The target is an anti-sigma regulatory factor (Ser/Thr protein kinase) from Shewanella.

Target sequence: MNSIQLNLSQKIWSSKLLCAELEQFLQQNSVRTQQRFKVITCILEALSNVLEHTDSHLEQIVVILHCDQEIITIDLLDNSPYTPIDDQVDCPSPFSLSGRGLWIIQNWMDQMRFQASVAGTHLRLSLLR

Starting nanobody, numbered sequentially along the chain: QVQLVESGGGLVQPGGSLRLSCAASGFTLEDDFLVFVGWFRQAPGQGLEAVAAIFTRSGIIYYADSVKGRFTISRDNSKNTLYLQMNSLRAEDTAVYYCAAFFPTQDRRGGVRWYWGQGTLVTVSS

Modelled complex:
Amino acid sequence: MNSIQLNLSQKIWSSKLLCAELEQFLQQNSVRTQQRFKVITCILEALSNVLEHTDSHLEQIVVILHCDQEIITIDLLDNSPYTPIDDQVDCPSPFSLSGRGLWIIQNWMDQMRFQASVAGTHLRLSLLR
Amino acid sequence: QVQLVESGGGLVQPGGSLRLSCAASGFTLEDDFLVFVGWFRQAPGQGLEAVAAIFTRSGIIYYADSVKGRFTISRDNSKNTLYLQMNSLRAEDTAVYYCAAFFPTQDRRGGVRWYWGQGTLVTVSS
């Protein structure tokens, strides 16, 4: 199993180095192109949701990406207060501005879990290879 | 203001071809902040499917397995336009096709946003 913790800073975000780092890691782990697209998109969407809907700063968010031969796992941890989310999100219209990001994650990942952590909130995403 | 305007949809027989266009304004397809541009589709009663996309930094092109070998995504940066050439069309390709851009916000918090066009209907029927 290979793992990478993403370096999250305003400079990295602004320079788009994050996408390059993700692509390099996923290619090094022989993840096929379709799954690389889904994983990168869902990581960026999840990060954007935290930044938009909490008081967290990029430097307070931890993203860890794990790859083994069977599963890709994304762990996103932030220091925001845990609020339980209903996994049964109403089937939103693709034109709805609210909920679309969550719908993409739920439909492109095989599993999505929100949990409490010691420091705040933990989101785990999984995609079977 | 970021805008995406699709055109080129219509009715076509199975085995036929169509070329979709997406005119972009408010940003350039060469923008270093653009994560990707691509085509999505939604068939009646189904969820949204990513059809094809270009990761703008790397130039890597994604295709859904269902369209690989039949569809070609391309862009003309001088016209700021994204294209989808659809060949060997099948009934299951019937859908509303959307152009989309996944673009970082410029605000202090960071993040990304989706920008979507209005959609163009493609109907494949005999």

All structures and binding outcomes here come from prediction, and none has been measured.

Round 1 makes two substitutions, I60R/W114Y. Judged against the starting design, the pair confers greatly diminished predicted binding. Beforehand, Ile60 in the binder's CDR2 rests against target Glu23, while Trp114 in CDR3 lies on target Thr41 and Ile104 and hydrogen bonds to Glu45. The variant cannot be placed reliably on the target, so there are no new contacts to read. Losing the broad indole ring and its hydrogen bond is a plausible cause, but the arginine may share the blame. The starting design remains the parent, the best design so far on which each round builds.

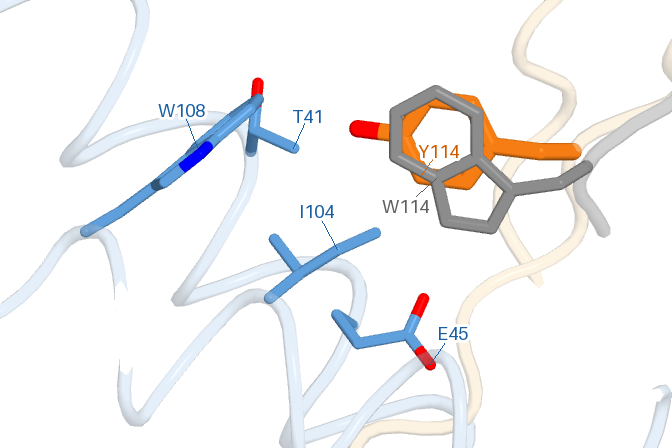
W114Y laid onto the starting design's pose, with the old side chain in gray, the new one in orange, and target Thr41, Glu45, Ile104 and Trp108 in blue. These views use one predicted model apiece and draw its polar contacts as dashes; the discussion ignores those that don't recur across predictions.

If R57F/R108P is made, as in round 2, the binder is predicted to bind the target better. Arg57 in CDR2 only grazes target Lys16 and Leu17, whereas Phe57 settles against Lys16, Cys19 and Ala20. An aromatic ring probably suits these small residues and the lysine's hydrocarbon stem better than another positive charge does. In CDR3, Arg108 has a marginal contact with target Gln10, and Pro108 finds no lasting partner in this model, although binder Thr105 now meets target Trp13. Neither substitution can be credited alone, and both pass into the new parent.

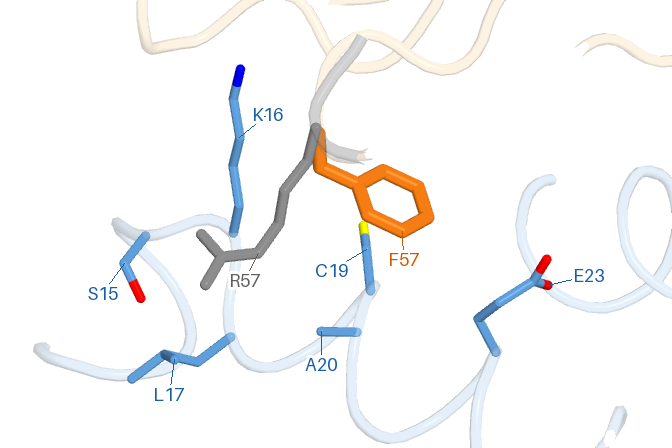
R57F beside target Lys16, Leu17, Cys19 and Ala20.

In round 3, the binder with F102L is expected to bind less avidly than the parent. Phe102 in CDR3 spans target Thr41, Leu44 and Glu45, but leucine only brushes Leu44. The binder shifts, gaining hydrogen bonds through Arg109 and Val112 while its Pro104 and Thr105 lose contacts. The smaller side chain seems unable to cover this stretch of helix, and Phe102 stays.

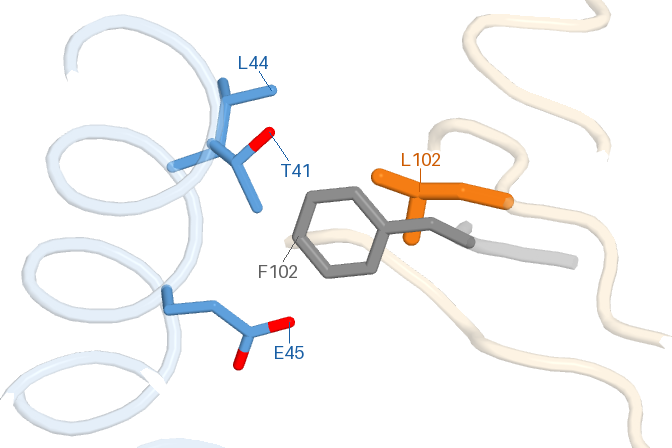
F102L with target Thr41, Leu44 and Glu45.

The predicted outcome for I60L in round 4, with the parent as the point of comparison, is a wash. This CDR2 side chain trades its contact with target Glu23 for one with Thr33, and binder Thr105 parts from target Trp13. Isoleucine and leucine match in size and are both nonpolar, which may explain why either serves. The parent keeps Ile60.

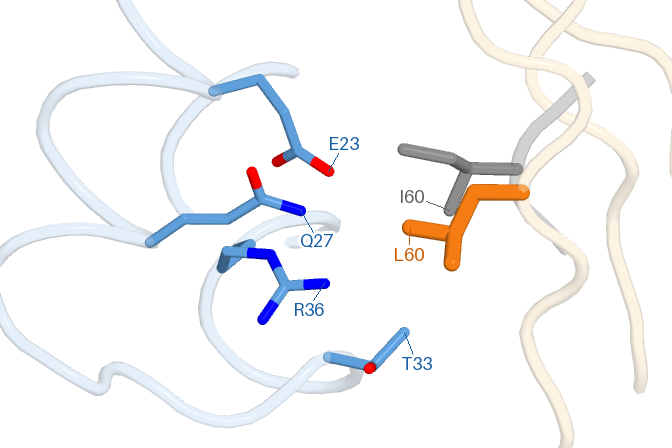
I60L among target Glu23, Gln27, Thr33 and Arg36.

As a result of A53Y in round 5, predicted affinity toward the target is lost in part. Both alanine and tyrosine at this CDR2 position touch target Phe37, but with tyrosine the binder sits differently. Its Ala50, Phe57 and Ile60 come away from target Trp108, Ala20 and Glu23, respectively, though its Tyr62 gains a hydrogen bond to target Gln34. The likely lesson is that there is little spare room against Phe37. Ala53 is retained.

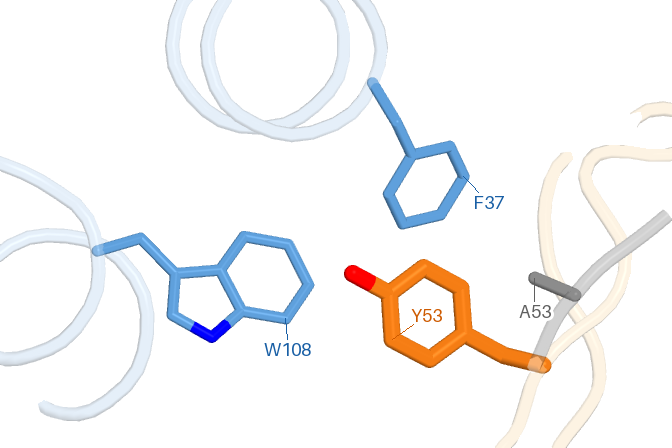
A53Y next to target Phe37 and Trp108.

Round 6 introduces F36W, and as a result computed affinity increases. Phe36 in CDR1 lies against target Phe37 and Thr41. Tryptophan preserves that packing and adds a hydrogen bond to Thr41, while binder Asp31 gains a backbone hydrogen bond with target Lys16. Threonine offers both a methyl group and a hydroxyl, so a ring that carries an NH donor is plausibly the fuller match. Trp36 joins the parent.

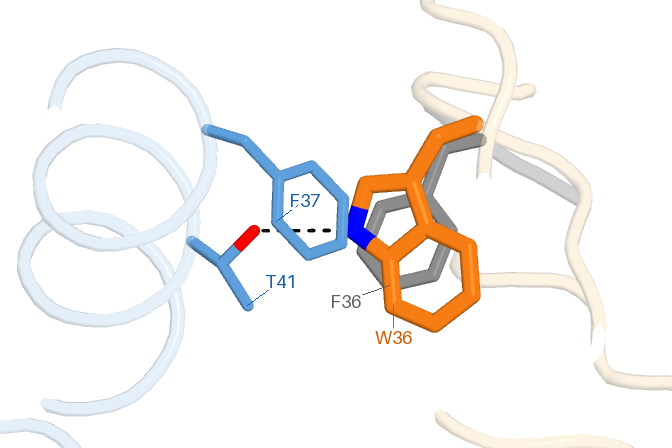
F36W with target Phe37 and Thr41.

Judged against this parent, L34Q in round 7 confers diminished predicted binding. The CDR1 residue makes a backbone hydrogen bond with target Lys16 before and after, so its own contact does not explain the result. Elsewhere, binder Asp31 loses its bond to Lys16, Pro104 leaves target Leu44, and Arg113 loses a salt bridge to target Glu45. New contacts from binder Gly111 and Val112 apparently do not compensate, and the substitution is dropped.

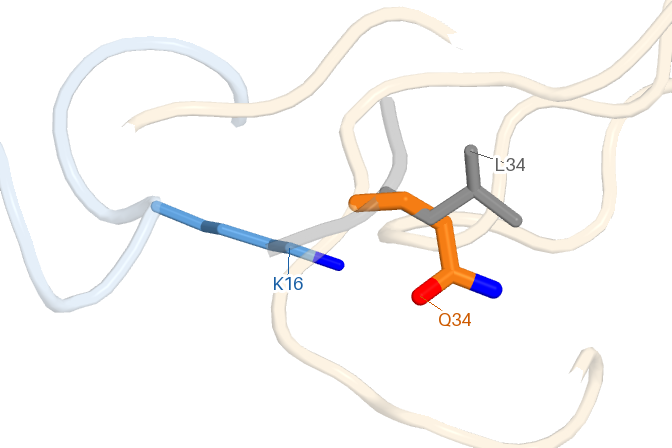
L34Q near target Lys16.

If F102K is made, as in round 8, the binder is predicted to bind far worse. Lysine keeps the phenylalanine's contact with target Leu44 and even forms a salt bridge with Glu45, but it gives up Thr41. Binder Pro104 also loses its contact with Leu44, and binder Arg113 its hydrogen bond to target Asn49. Taken with F102L, this suggests that the site needs a broad, flat, nonpolar side chain. A salt bridge often fails to repay the cost of stripping water from a charge. Phe102 again stays.

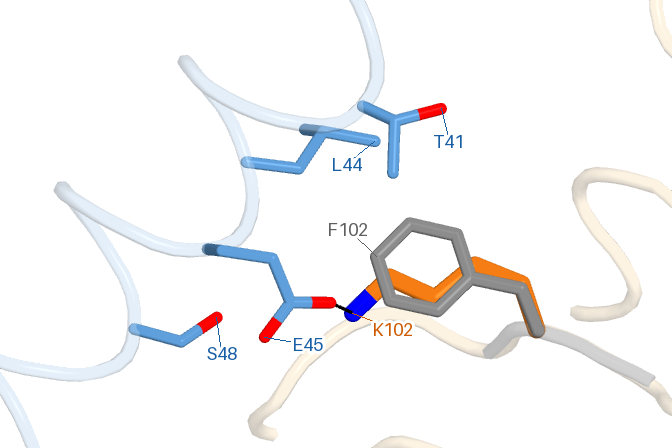
F102K facing target Thr41, Leu44, Glu45 and Ser48.

In round 9, the binder with P104L is expected to bind far more avidly than the parent. Pro104 in CDR3 rests only on target Leu44, while leucine holds that contact and extends to Trp13 and Ser14 in a target loop. CDR1 adjusts too: Asp32 forms backbone hydrogen bonds with target Ser15, and Phe33 meets Trp13. In exchange, binder Asp31 and Leu34 lose their bonds to target Lys16, and framework Leu48 leaves target Trp103. The longer nonpolar side chain probably fills space between the target's loop and helix, and removing proline may also let the backbone relax. Leu104 is carried forward.

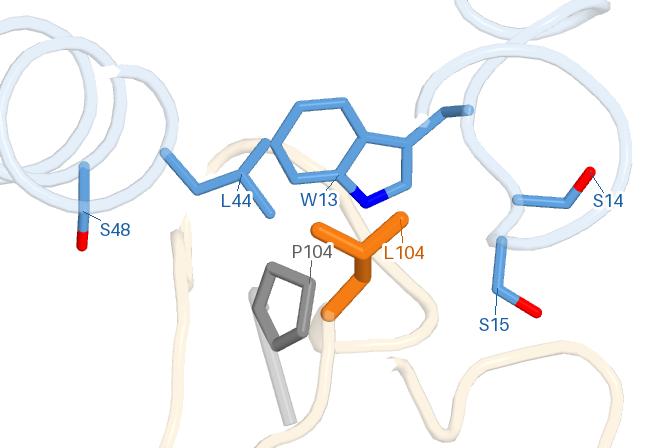
P104L among target Trp13, Ser14, Ser15, Leu44 and Ser48.

For Y62V in round 10, the predicted binding outcome relative to the new parent is a wash. Valine at this CDR2 position touches target Thr33, Gln34 and Phe37, just as tyrosine does, and binder Phe55 picks up target Ile40. Neither the ring nor the hydroxyl appears essential here. With no clear advantage to valine, Tyr62 remains.

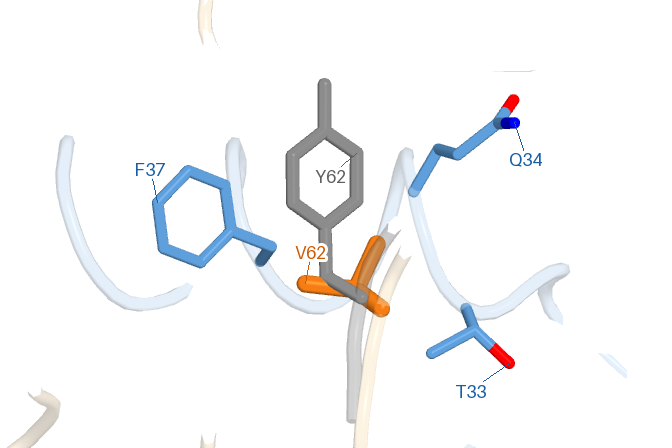
Y62V alongside target Thr33, Gln34 and Phe37.

As a result of V35D/I61T in round 11, a great deal of predicted affinity is lost. Val35 in CDR1 nestles against target Cys19 and Leu44, whereas aspartate makes only glancing contact with these and with Ser15 and Ile40. Position 61 in CDR2 scarcely reaches target Thr33 with either side chain. A carboxylate in largely nonpolar surroundings is the likelier culprit, although the substitutions are not tested separately. Neither is kept.

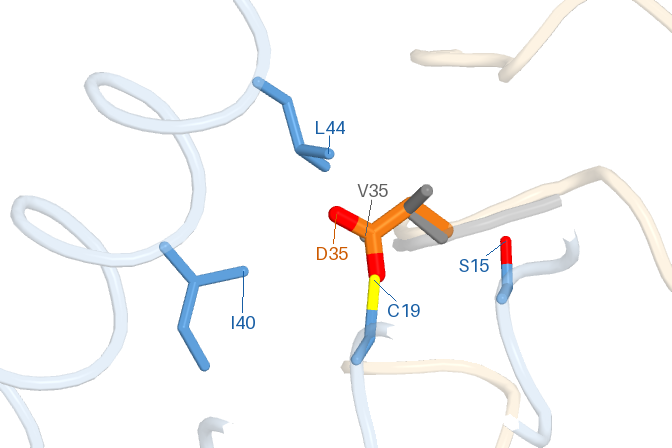
V35D with target Ser15, Cys19, Ile40 and Leu44.

With F55I in round 12, computed affinity holds. Phe55 in CDR2 contacts target Glu23 and Phe37, and isoleucine retains only Phe37. Binder Tyr62 also slips off target Thr33. Nonpolar contact with Phe37 may be what matters at position 55, and a branched aliphatic side chain can supply it. The parent keeps Phe55.

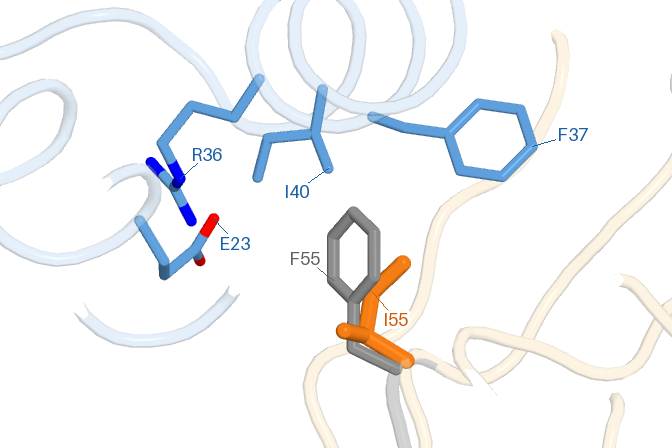
F55I beside target Glu23, Arg36, Phe37 and Ile40.

Judged against the parent, G110R in round 13 confers no real change in predicted binding. Glycine and arginine alike merely skim target Ser48 and Glu52 from this part of CDR3. No salt bridge appears, a reminder that opposite charges placed near each other do not necessarily pair. Gly110 stays.

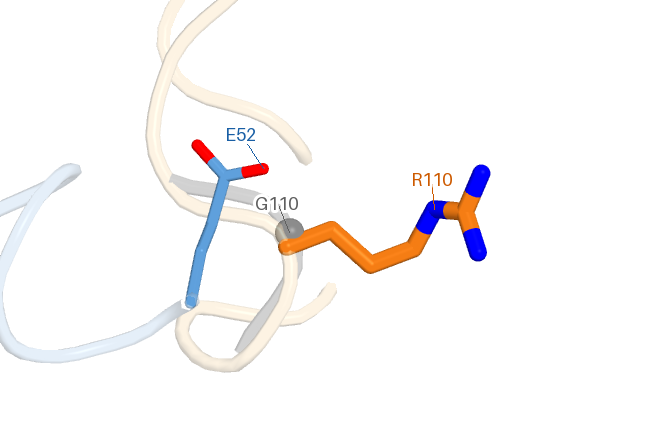
G110R near target Glu52.

If A53R is made, as in round 14, the binder is predicted to bind worse. Arginine still touches target Phe37, but framework Phe40 loses target Trp108. Binder Tyr62 leaves target Thr33 while gaining a hydrogen bond to Gln34, and binder Phe55 adds target Ile40. Tyrosine and arginine differ chemically, yet at position 53 each costs a framework contact with Trp108, which points to bulk as the shared problem. The alanine is kept.

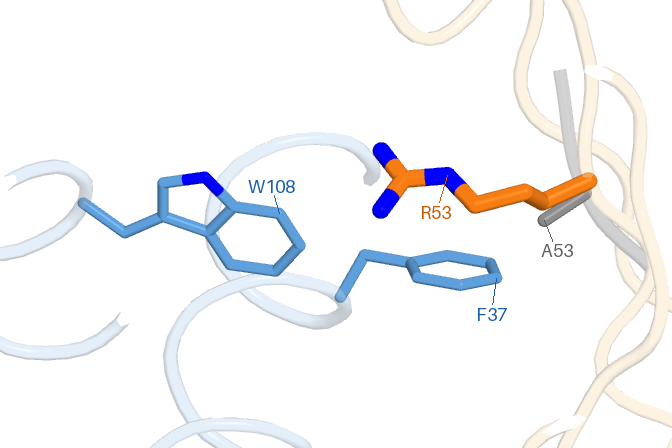
A53R with target Phe37 and Trp108.

In round 15, the binder with F33Y is expected to bind about as avidly as the parent. Either ring in CDR1 lies against target Trp13 and Ser14, and binder Phe57 gains a contact with target Lys16. The added hydroxyl finds no hydrogen bond partner on the target, so the ring presumably does the work. Phe33 remains.

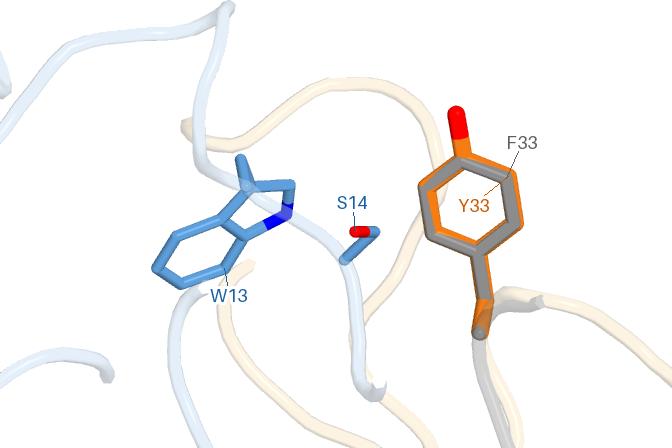
F33Y against target Trp13 and Ser14.

The predicted outcome for L34S in round 16, compared with the parent, is a wash. Leucine and serine both make a backbone hydrogen bond with target Ser15, which need not depend on the side chain. Glutamine here fares worse in an earlier parent, however, so the tolerance may depend on the replacement or on how CDR1 sits. Leu34 is retained.

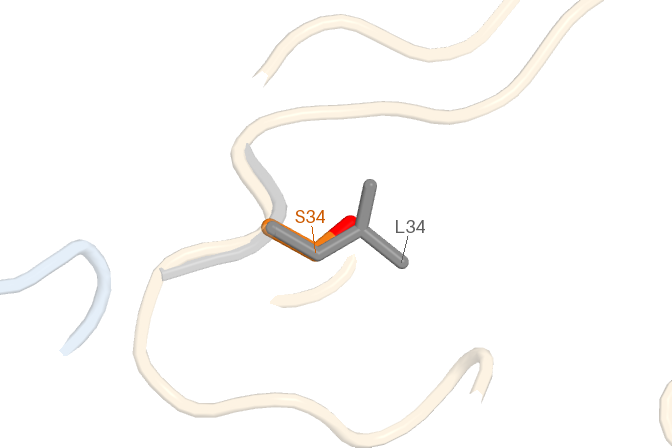
L34S in the binder's CDR1, with no target residue close enough to be drawn.

The best design overall is the parent established in round 9, which carries F36W/R57F/P104L/R108P. It is predicted to bind far better than the starting nanobody, and its interface is modelled with confidence.

Final sequence: QVQLVESGGGLVQPGGSLRLSCAASGFTLEDDFLVWVGWFRQAPGQGLEAVAAIFTFSGIIYYADSVKGRFTISRDNSKNTLYLQMNSLRAEDTAVYYCAAFFLTQDPRGGVRWYWGQGTLVTVSS

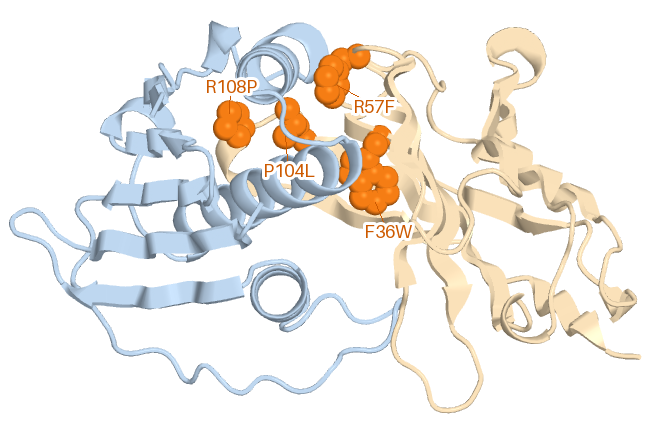
The whole final complex, with the target in pale blue, the binder in pale orange, and the side chains of F36W/R57F/P104L/R108P as orange spheres.

Against this target, the predictions favor close nonpolar coverage of the helix bearing Phe37, Thr41 and Leu44, extended toward the Trp13 loop. On the binder, that means an aromatic ring at 102, a leucine at 104 that reaches both helix and loop, and a tryptophan at 36 that packs while hydrogen bonding to target Thr41. They also support Phe57 against target Cys19 and Ala20, Val35 against Cys19 and Leu44, and Trp114 bonded to Glu45, though that evidence comes from paired substitutions. The same caution applies to binder Pro108, which in the final model touches target Gln10, Trp13 and Leu58. Around this core, binder Asp32 and Arg113 form salt bridges with target Lys16 and Glu52, neither tested by substitution.

The predictions are largely indifferent to tyrosine at binder position 33, serine at 34, isoleucine at 55, leucine at 60, valine at 62 and arginine at 110. They argue against glutamine at 34, against bulk at 53, where alanine fits beside target Phe37, and against a smaller side chain at 102. Above all, they disfavor charge in the nonpolar center of the interface, at 102 and probably at 35, even where it can form a salt bridge.